Student: The target is thioredoxin, a small redox protein. Its sequence is: MAITESSDSSFEADVLNSDLPVLVDFWAEWCGPCKMIGPILEELDNEISDKIKIVKVDVDNNNQTAMKFAIRSIPTLIIVKDGAVISQHIGAASKAQLEEFINQNI

The starting design, a 75-residue minibinder, is: SAEVMRAVDRLLDRFERARRAGDREAARIYFLKAMIRFNTYYDAHREEGFARRQKRSLHRRGLARLLRHFNIPGQ

Predicted starting complex, target first:
Amino acid sequence: MAITESSDSSFEADVLNSDLPVLVDFWAEWCGPCKMIGPILEELDNEISDKIKIVKVDVDNNNQTAMKFAIRSIPTLIIVKDGAVISQHIGAASKAQLEEFINQNI
Amino acid sequence: SAEVMRAVDRLLDRFERARRAGDREAARIYFLKAMIRFNTYYDAHREEGFARRQKRSLHRRGLARLLRHFNIPGQ
């Protein structure tokens, strides 16, 4: 199963209007630690997709979304619930750290 | 590294060109891209000894260019 790539045009539907909490992964192709997080999120998505939705946003191609959420560095992960950011993680993360981040917010 | 700083410099050059042309939206985008690129490098290398010297150099150069936007009213 592939994680949804959200965009400036689809972000409202994918994230803000979601019935589930949404974990948003801000990344870029040049970011090594970002690319290590992607496969981990795919594993987690297969395990818990009924409790949280996972999307990713390429900051190089989706500048309006990156500006809206004041992204200053990547990787940056946020959890959005009912249209509001309820938690944020900045920097690299292991699977255990991502599991804890998700579980604390669902 | 020199590649990261070249990427940042290219984005700041594009920022300055957009600002001069009055294209405020493009200027904001290039500023954002430069900031993310610079800060991501800084965060990733904050604990390395060699990287500490490079971080100071990149920080001074990048910060000076980024602050020009905030220090020039109306442009």

Where do they meet?

Tutor: The target's site combines loop residues W30, V59, D60 and I71 through I74 with a helix bearing N63, Q64 and M67. The binder lays its second helix across it. All structures and outcomes here are computed predictions about that interface, not measurements.

Student: Each round is compared with the parent, the best design so far. The first swaps the binder's I to V at position 29 and R to L at position 37. How does it bind?

Tutor: More weakly than the parent, by prediction. V29 still rests against the target's N63, and L37 against its W30. Both side chains are shorter, but their partners are unchanged, so the contacts don't explain the loss.

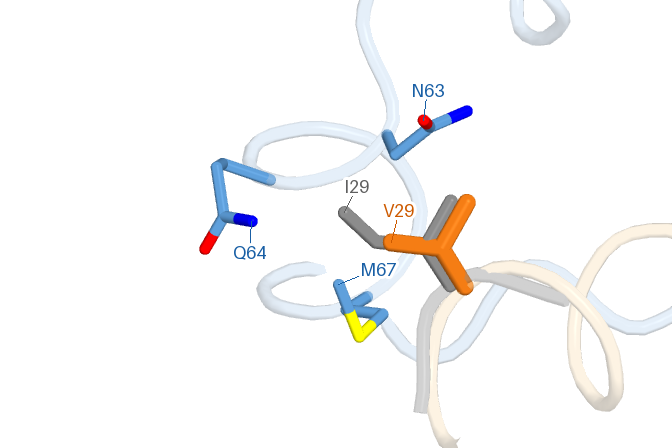
I to V at position 29 near the target's N63, Q64 and M67, with the old side chain gray, the new one orange and target residues blue. In every panel, a dashed line is a polar contact in that particular model; the text goes by what most predictions agree on, which may be fewer bonds.

Student: With I to D at position 36 and T to M at position 40, is the binder stronger or weaker?

Tutor: Far weaker, as modelled, with no reliable placement. The parent's I36 nestles among the target's W30, V59 and I71 through I74, while T40 touches the target's W30 and hydrogen-bonds to its I74 backbone. Burying a charge and removing that hydroxyl could both hurt.

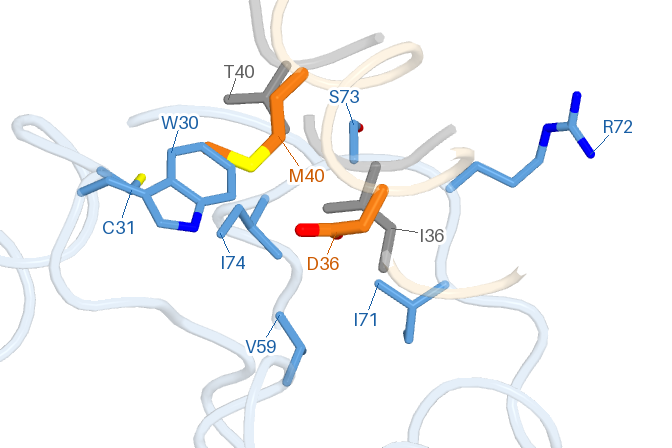
I to D at position 36 and T to M at position 40, overlaid on the parent's pose near the target's W30, V59 and I74.

Student: Claim: M to E at position 35 with N to D at position 39 makes a better binder. Agree or disagree?

Tutor: Disagree; predicted binding is much worse. M35 lies against the target's R72, and N39 hydrogen-bonds to that residue's backbone. Both new acids form salt bridges with R72 instead, which apparently cannot repay the lost packing and backbone bond.

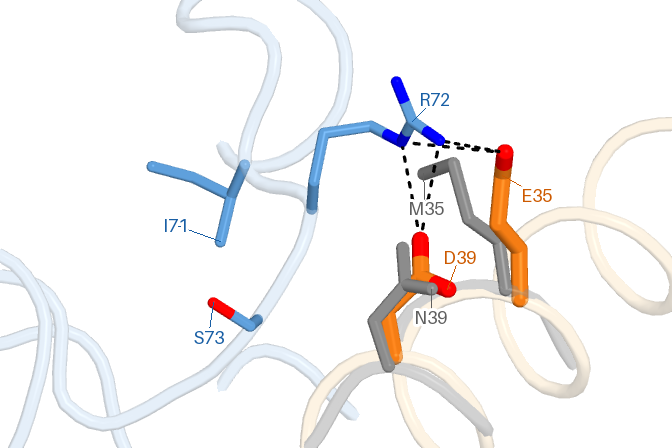
M to E at position 35 and N to D at position 39, beside the target's I71, R72 and S73.

Student: For I to Q at position 36 and D to Y at position 43, which way does binding move?

Tutor: Sharply downward in the prediction, and the pose is uncertain. Glutamine brings a polar amide into I36's largely nonpolar niche, while a bulky ring replaces the aspartate that hydrogen-bonds to the target's S73. Either could be responsible.

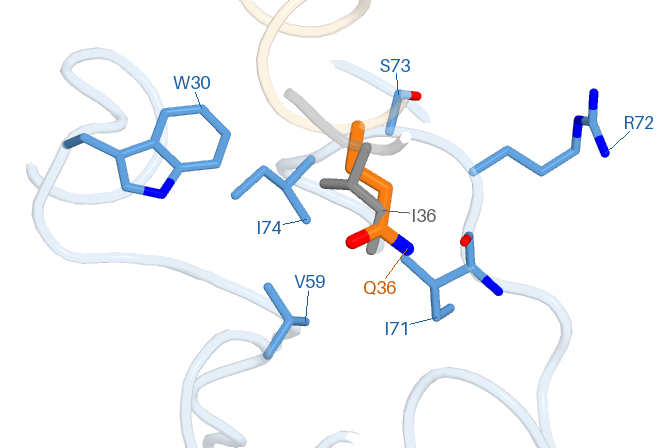
I to Q at position 36, overlaid on the parent's pose among the target's W30, V59 and I71 through I74.

Student: How does R to P at position 28 with I to V at position 36 compare with the parent?

Tutor: It is expected to bind more weakly. R28 leans on the target's M67, which proline only grazes. V36 keeps the target's W30, R72 and I74 but no longer reaches V59, I71 or S73. The binder's E25 also loses its hydrogen bond to the target's Q64, perhaps because proline disturbs the helix.

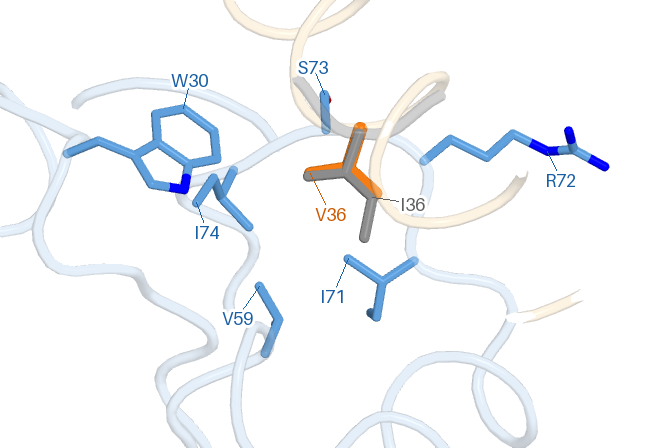
I to V at position 36, among the target's W30, V59 and I71 through I74.

Student: Take M to V at position 35 and R to F at position 37. Stronger or weaker?

Tutor: Weaker, as computed. V35 still meets the target's R72 and F37 its W30, while the binder's L32 shifts from the target's N63 to A66. The helix may sit a little differently, but the contacts offer no clear cause.

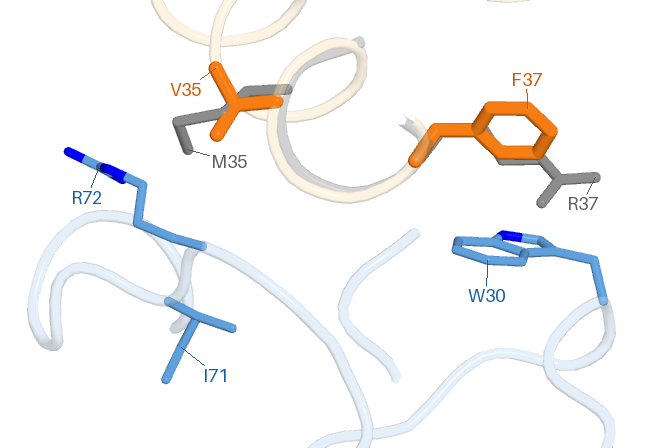
M to V at position 35 and R to F at position 37, near the target's W30, I71 and R72.

Student: Suppose I claim that E to Q at position 25 with R to W at position 37 improves binding. Do you agree?

Tutor: No; modelled binding is far worse. Q25 only brushes the target's Q64, where E25 makes a hydrogen bond. W37 keeps contact with the target's W30, and the binder's N39 newly touches the target's S73. The lost bond or tryptophan's bulk may outweigh that gain.

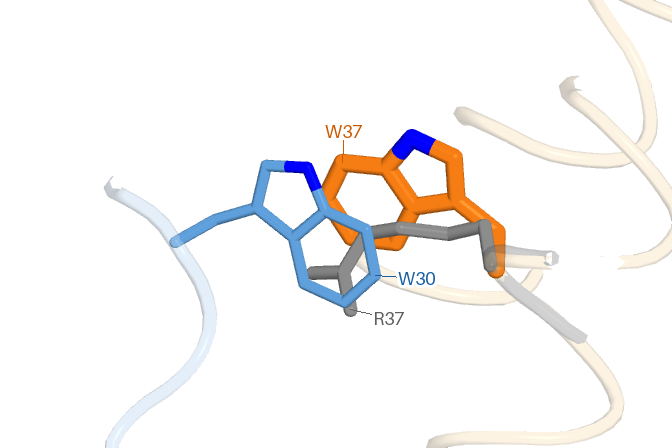
R to W at position 37, beside the target's W30.

Student: What direction does binding take with K to Q at position 33 and I to S at position 36?

Tutor: Steeply downward, by prediction, without a dependable pose. K33 makes a salt bridge with the target's D60 and hydrogen-bonds to its backbone. Glutamine lacks the charge, and small, polar serine probably leaves I36's niche underfilled.

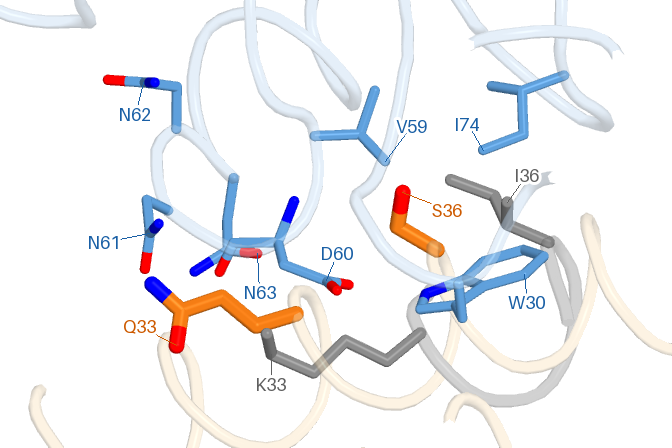
K to Q at position 33 and I to S at position 36, overlaid on the parent's pose near the target's W30, V59 and D60.

Student: Describe binding after I to S at position 29 and R to W at position 37.

Tutor: It is predicted to be much weaker, and the binder's placement is unclear. Serine offers less surface than isoleucine to the target's N63, and tryptophan may fit awkwardly beside its W30. Both rounds with W37 fare badly, though neither isolates it.

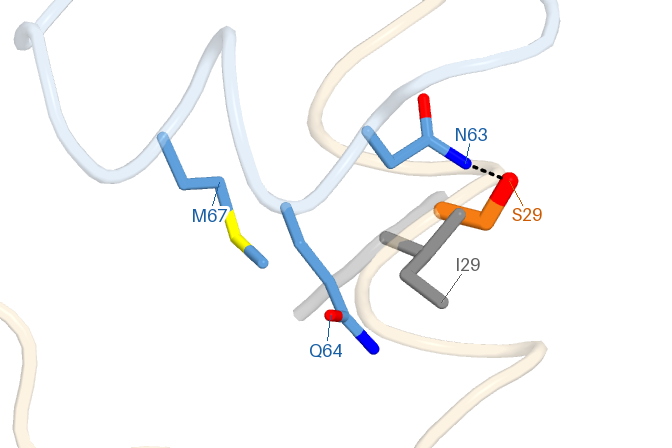
I to S at position 29, near the target's N63, Q64 and M67.

Student: Would M to E at position 35 with I to E at position 36 be stronger or weaker?

Tutor: Far weaker in the model, with no trustworthy pose. Acids replace the methionine against the target's R72 and the isoleucine reaching its V59 and I74. Stripping water from a charged group is costly, which probably matters most at position 36.

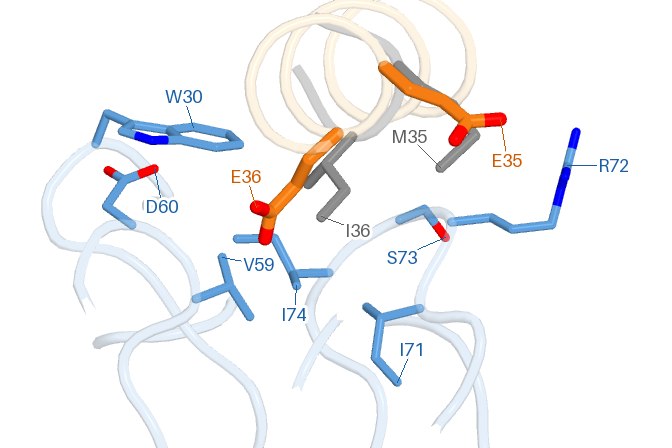
M to E at position 35 and I to E at position 36, overlaid on the parent's pose near the target's W30, R72 and I74.

Student: Claim: R to E at position 28 with A to L at position 34 binds better. Agree?

Tutor: Disagree; computed binding is worse. Position 28 gives up most of its contact with the target's M67, and position 34 has no lasting contact either way. The binder's E25 again loses its bond to the target's Q64, so R28 may help hold that end of the helix in place.

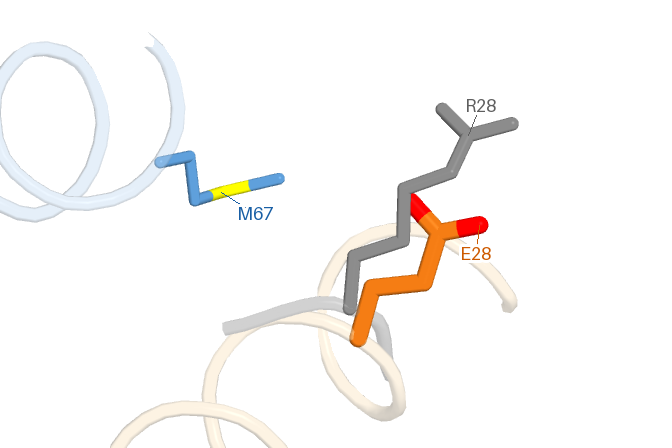
R to E at position 28, beside the target's M67.

Student: And the direction for I to H at position 29 with T to W at position 40?

Tutor: Strongly downward, as predicted, leaving the pose unresolved. Histidine changes the shape facing the target's N63. Tryptophan cannot reproduce threonine's hydroxyl bond to the target's I74 backbone and may crowd its W30.

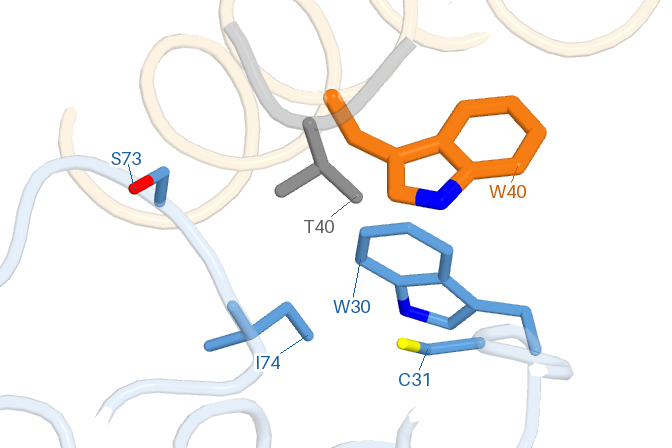
T to W at position 40, near the target's W30, C31, S73 and I74.

Student: How does I to V at position 29 with D to N at position 43 bind, compared with the parent?

Tutor: More tightly, by prediction, so both swaps enter the new parent. V29 retains contact with the target's N63, and N43 retains the hydrogen bond to its S73, so the contacts don't explain the gain. Since V29 also appears in the weaker first variant, removing the charge at 43 may be what helps, but neither swap appears alone.

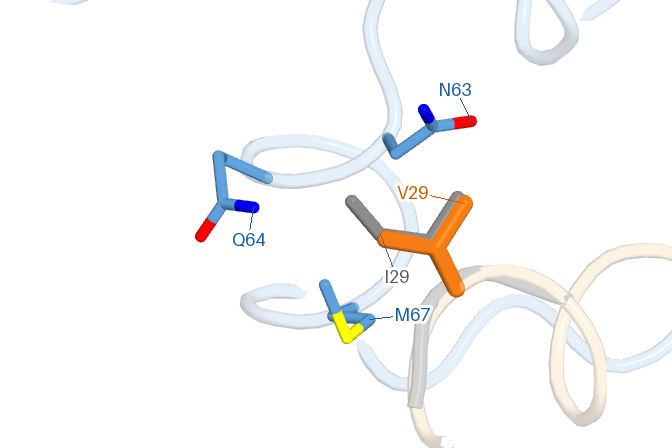
I to V at position 29, beside the target's N63, Q64 and M67.

Student: On that parent, is L to D at position 32 with R to L at position 37 stronger or weaker?

Tutor: Much weaker, as modelled. L32 spans the target's N63 and M67, whereas D32 keeps only M67; L37 still meets the target's W30. Farther along, the binder's I36 loses the target's V59 and I71, and N43 loses its bond to the target's S73. A charge at 32 may unseat the helix.

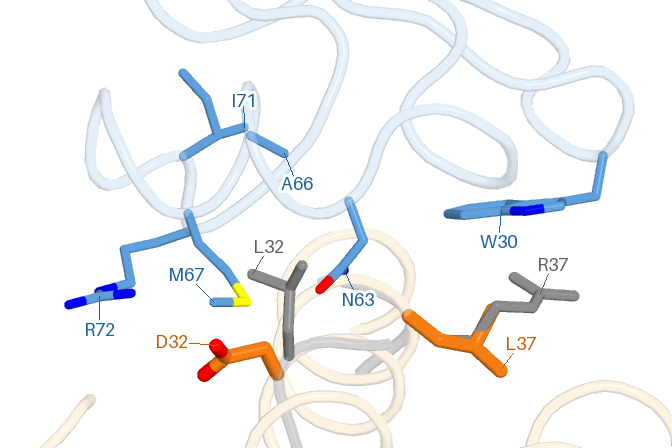
L to D at position 32 and R to L at position 37, near the target's W30, N63 and M67.

Student: Claim: E to D at position 47 with R to P at position 68 binds better. Agree or disagree?

Tutor: Agree; predicted binding is better, and both swaps carry forward. Position 47, in a loop, makes no sustained target contact before or after. In the fourth helix, R68 has none either, while P68 skims the target's R72. The binder's N71 gains a hydrogen bond to that arginine. Proline might reposition the binder's tail, though the swaps' effects cannot be separated.

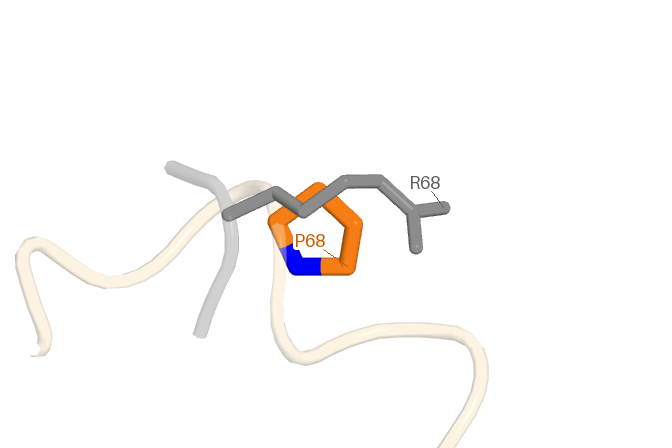
R to P at position 68, with no target residue near enough to be drawn.

Student: Which way does binding go with I to D at position 36 and T to F at position 40?

Tutor: Far downward in the prediction, with no settled placement. Aspartate again puts a charge where isoleucine fits among the target's W30, V59 and I74. Phenylalanine adds bulk and has no hydroxyl for the target's I74 backbone. Both plausibly contribute.

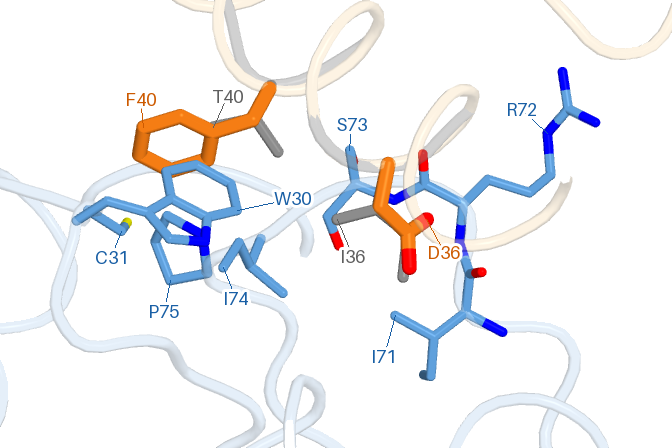
I to D at position 36 and T to F at position 40, overlaid on the parent's pose near the target's W30 and I71 through P75.

Student: How does D to L at position 9 with R to A at position 17 compare?

Tutor: It is expected to bind about as the parent does, so the parent stays. Both positions lie in the first helix and make no consistent target contact before or after, which probably explains the tolerance.

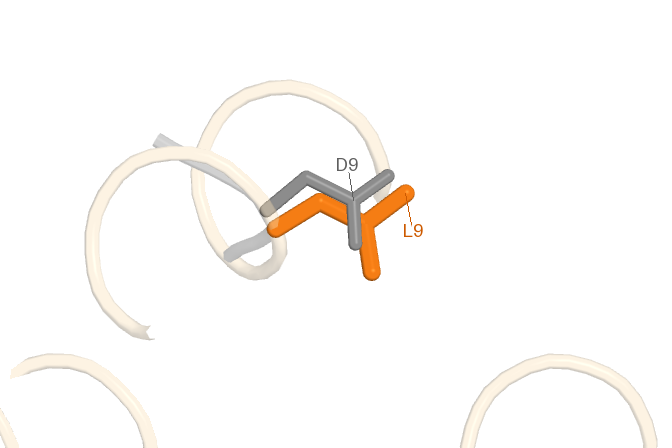
D to L at position 9, with no target residue close enough to show.

Student: Stronger or weaker with K to T at position 33 and P to Y at position 68?

Tutor: Far weaker, as computed. K33's hydrogen bond to the target's D60 backbone gives way to glancing contact with D60 and N63, presumably because threonine is too short. Y68 has no stable target contact, and the target's R72 loses hydrogen bonds with the binder's H69 backbone and N71. Either region could account for the drop.

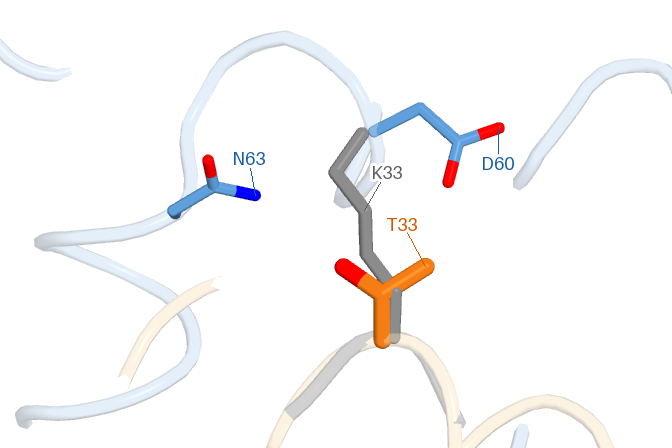
K to T at position 33, near the target's D60 and N63.

Student: Claim: E to R at position 3 with R to L at position 28 makes a better binder. Agree?

Tutor: Disagree; predicted binding is about equal, and the parent stays. Position 3, in the first helix, doesn't engage the target. R28 only grazes the target's M67 in this parent, as does leucine. The binder's E25 loses its bond to the target's Q64, suggesting that bond is dispensable here.

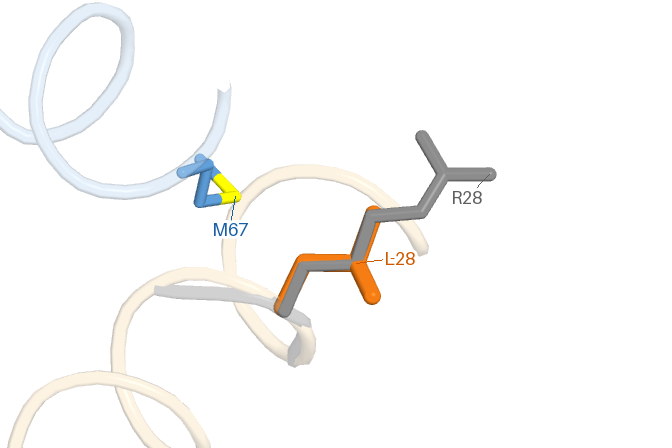
R to L at position 28, beside the target's M67.

Student: Which design is best overall?

Tutor: The one carrying I to V at position 29, D to N at position 43, E to D at position 47 and R to P at position 68. It is predicted to bind far better than the start, with a confidently modelled interface. Its sequence is: SAEVMRAVDRLLDRFERARRAGDREAARVYFLKAMIRFNTYYNAHRDEGFARRQKRSLHRRGLARLLPHFNIPGQ

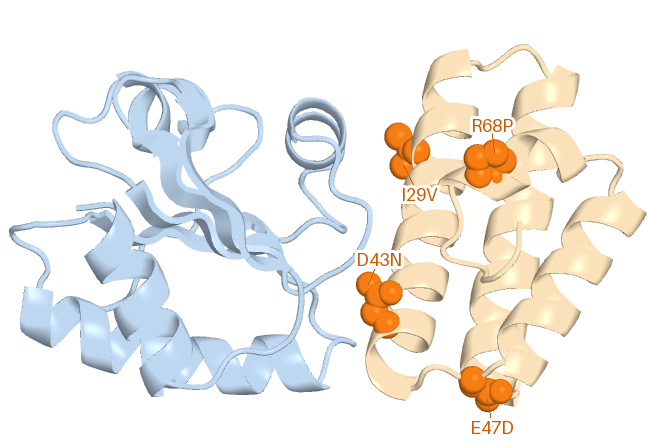
The whole final complex, with the target pale blue, the binder pale orange and side chains that differ from the start as orange spheres.

Student: So what does this target want from a binder?

Tutor: The predictions favor a helix centered on a nonpolar side chain, I36, that fills the niche formed by the target's W30, V59 and I71 through I74. Around it, V29 and L32 cover the target's N63, L32 also its M67, M35 its R72, and R37 its W30.

They also favor polar groups that reach the target's backbone: long K33 to D60, N39 to R72 and small T40 to I74. Neutral N43 bonds to the target's S73, and with P68 present, the binder's H69 backbone and N71 hold the target's R72.

Because swaps come in pairs, individual blame remains an inference. Still, the predictions argue against polar or smaller residues at 36, bulk at 40, acids at 32, 35 and 39, shortening K33, and hydrophobic replacements for R37. Even new salt bridges appear to be a poor trade for close packing and backbone hydrogen bonds.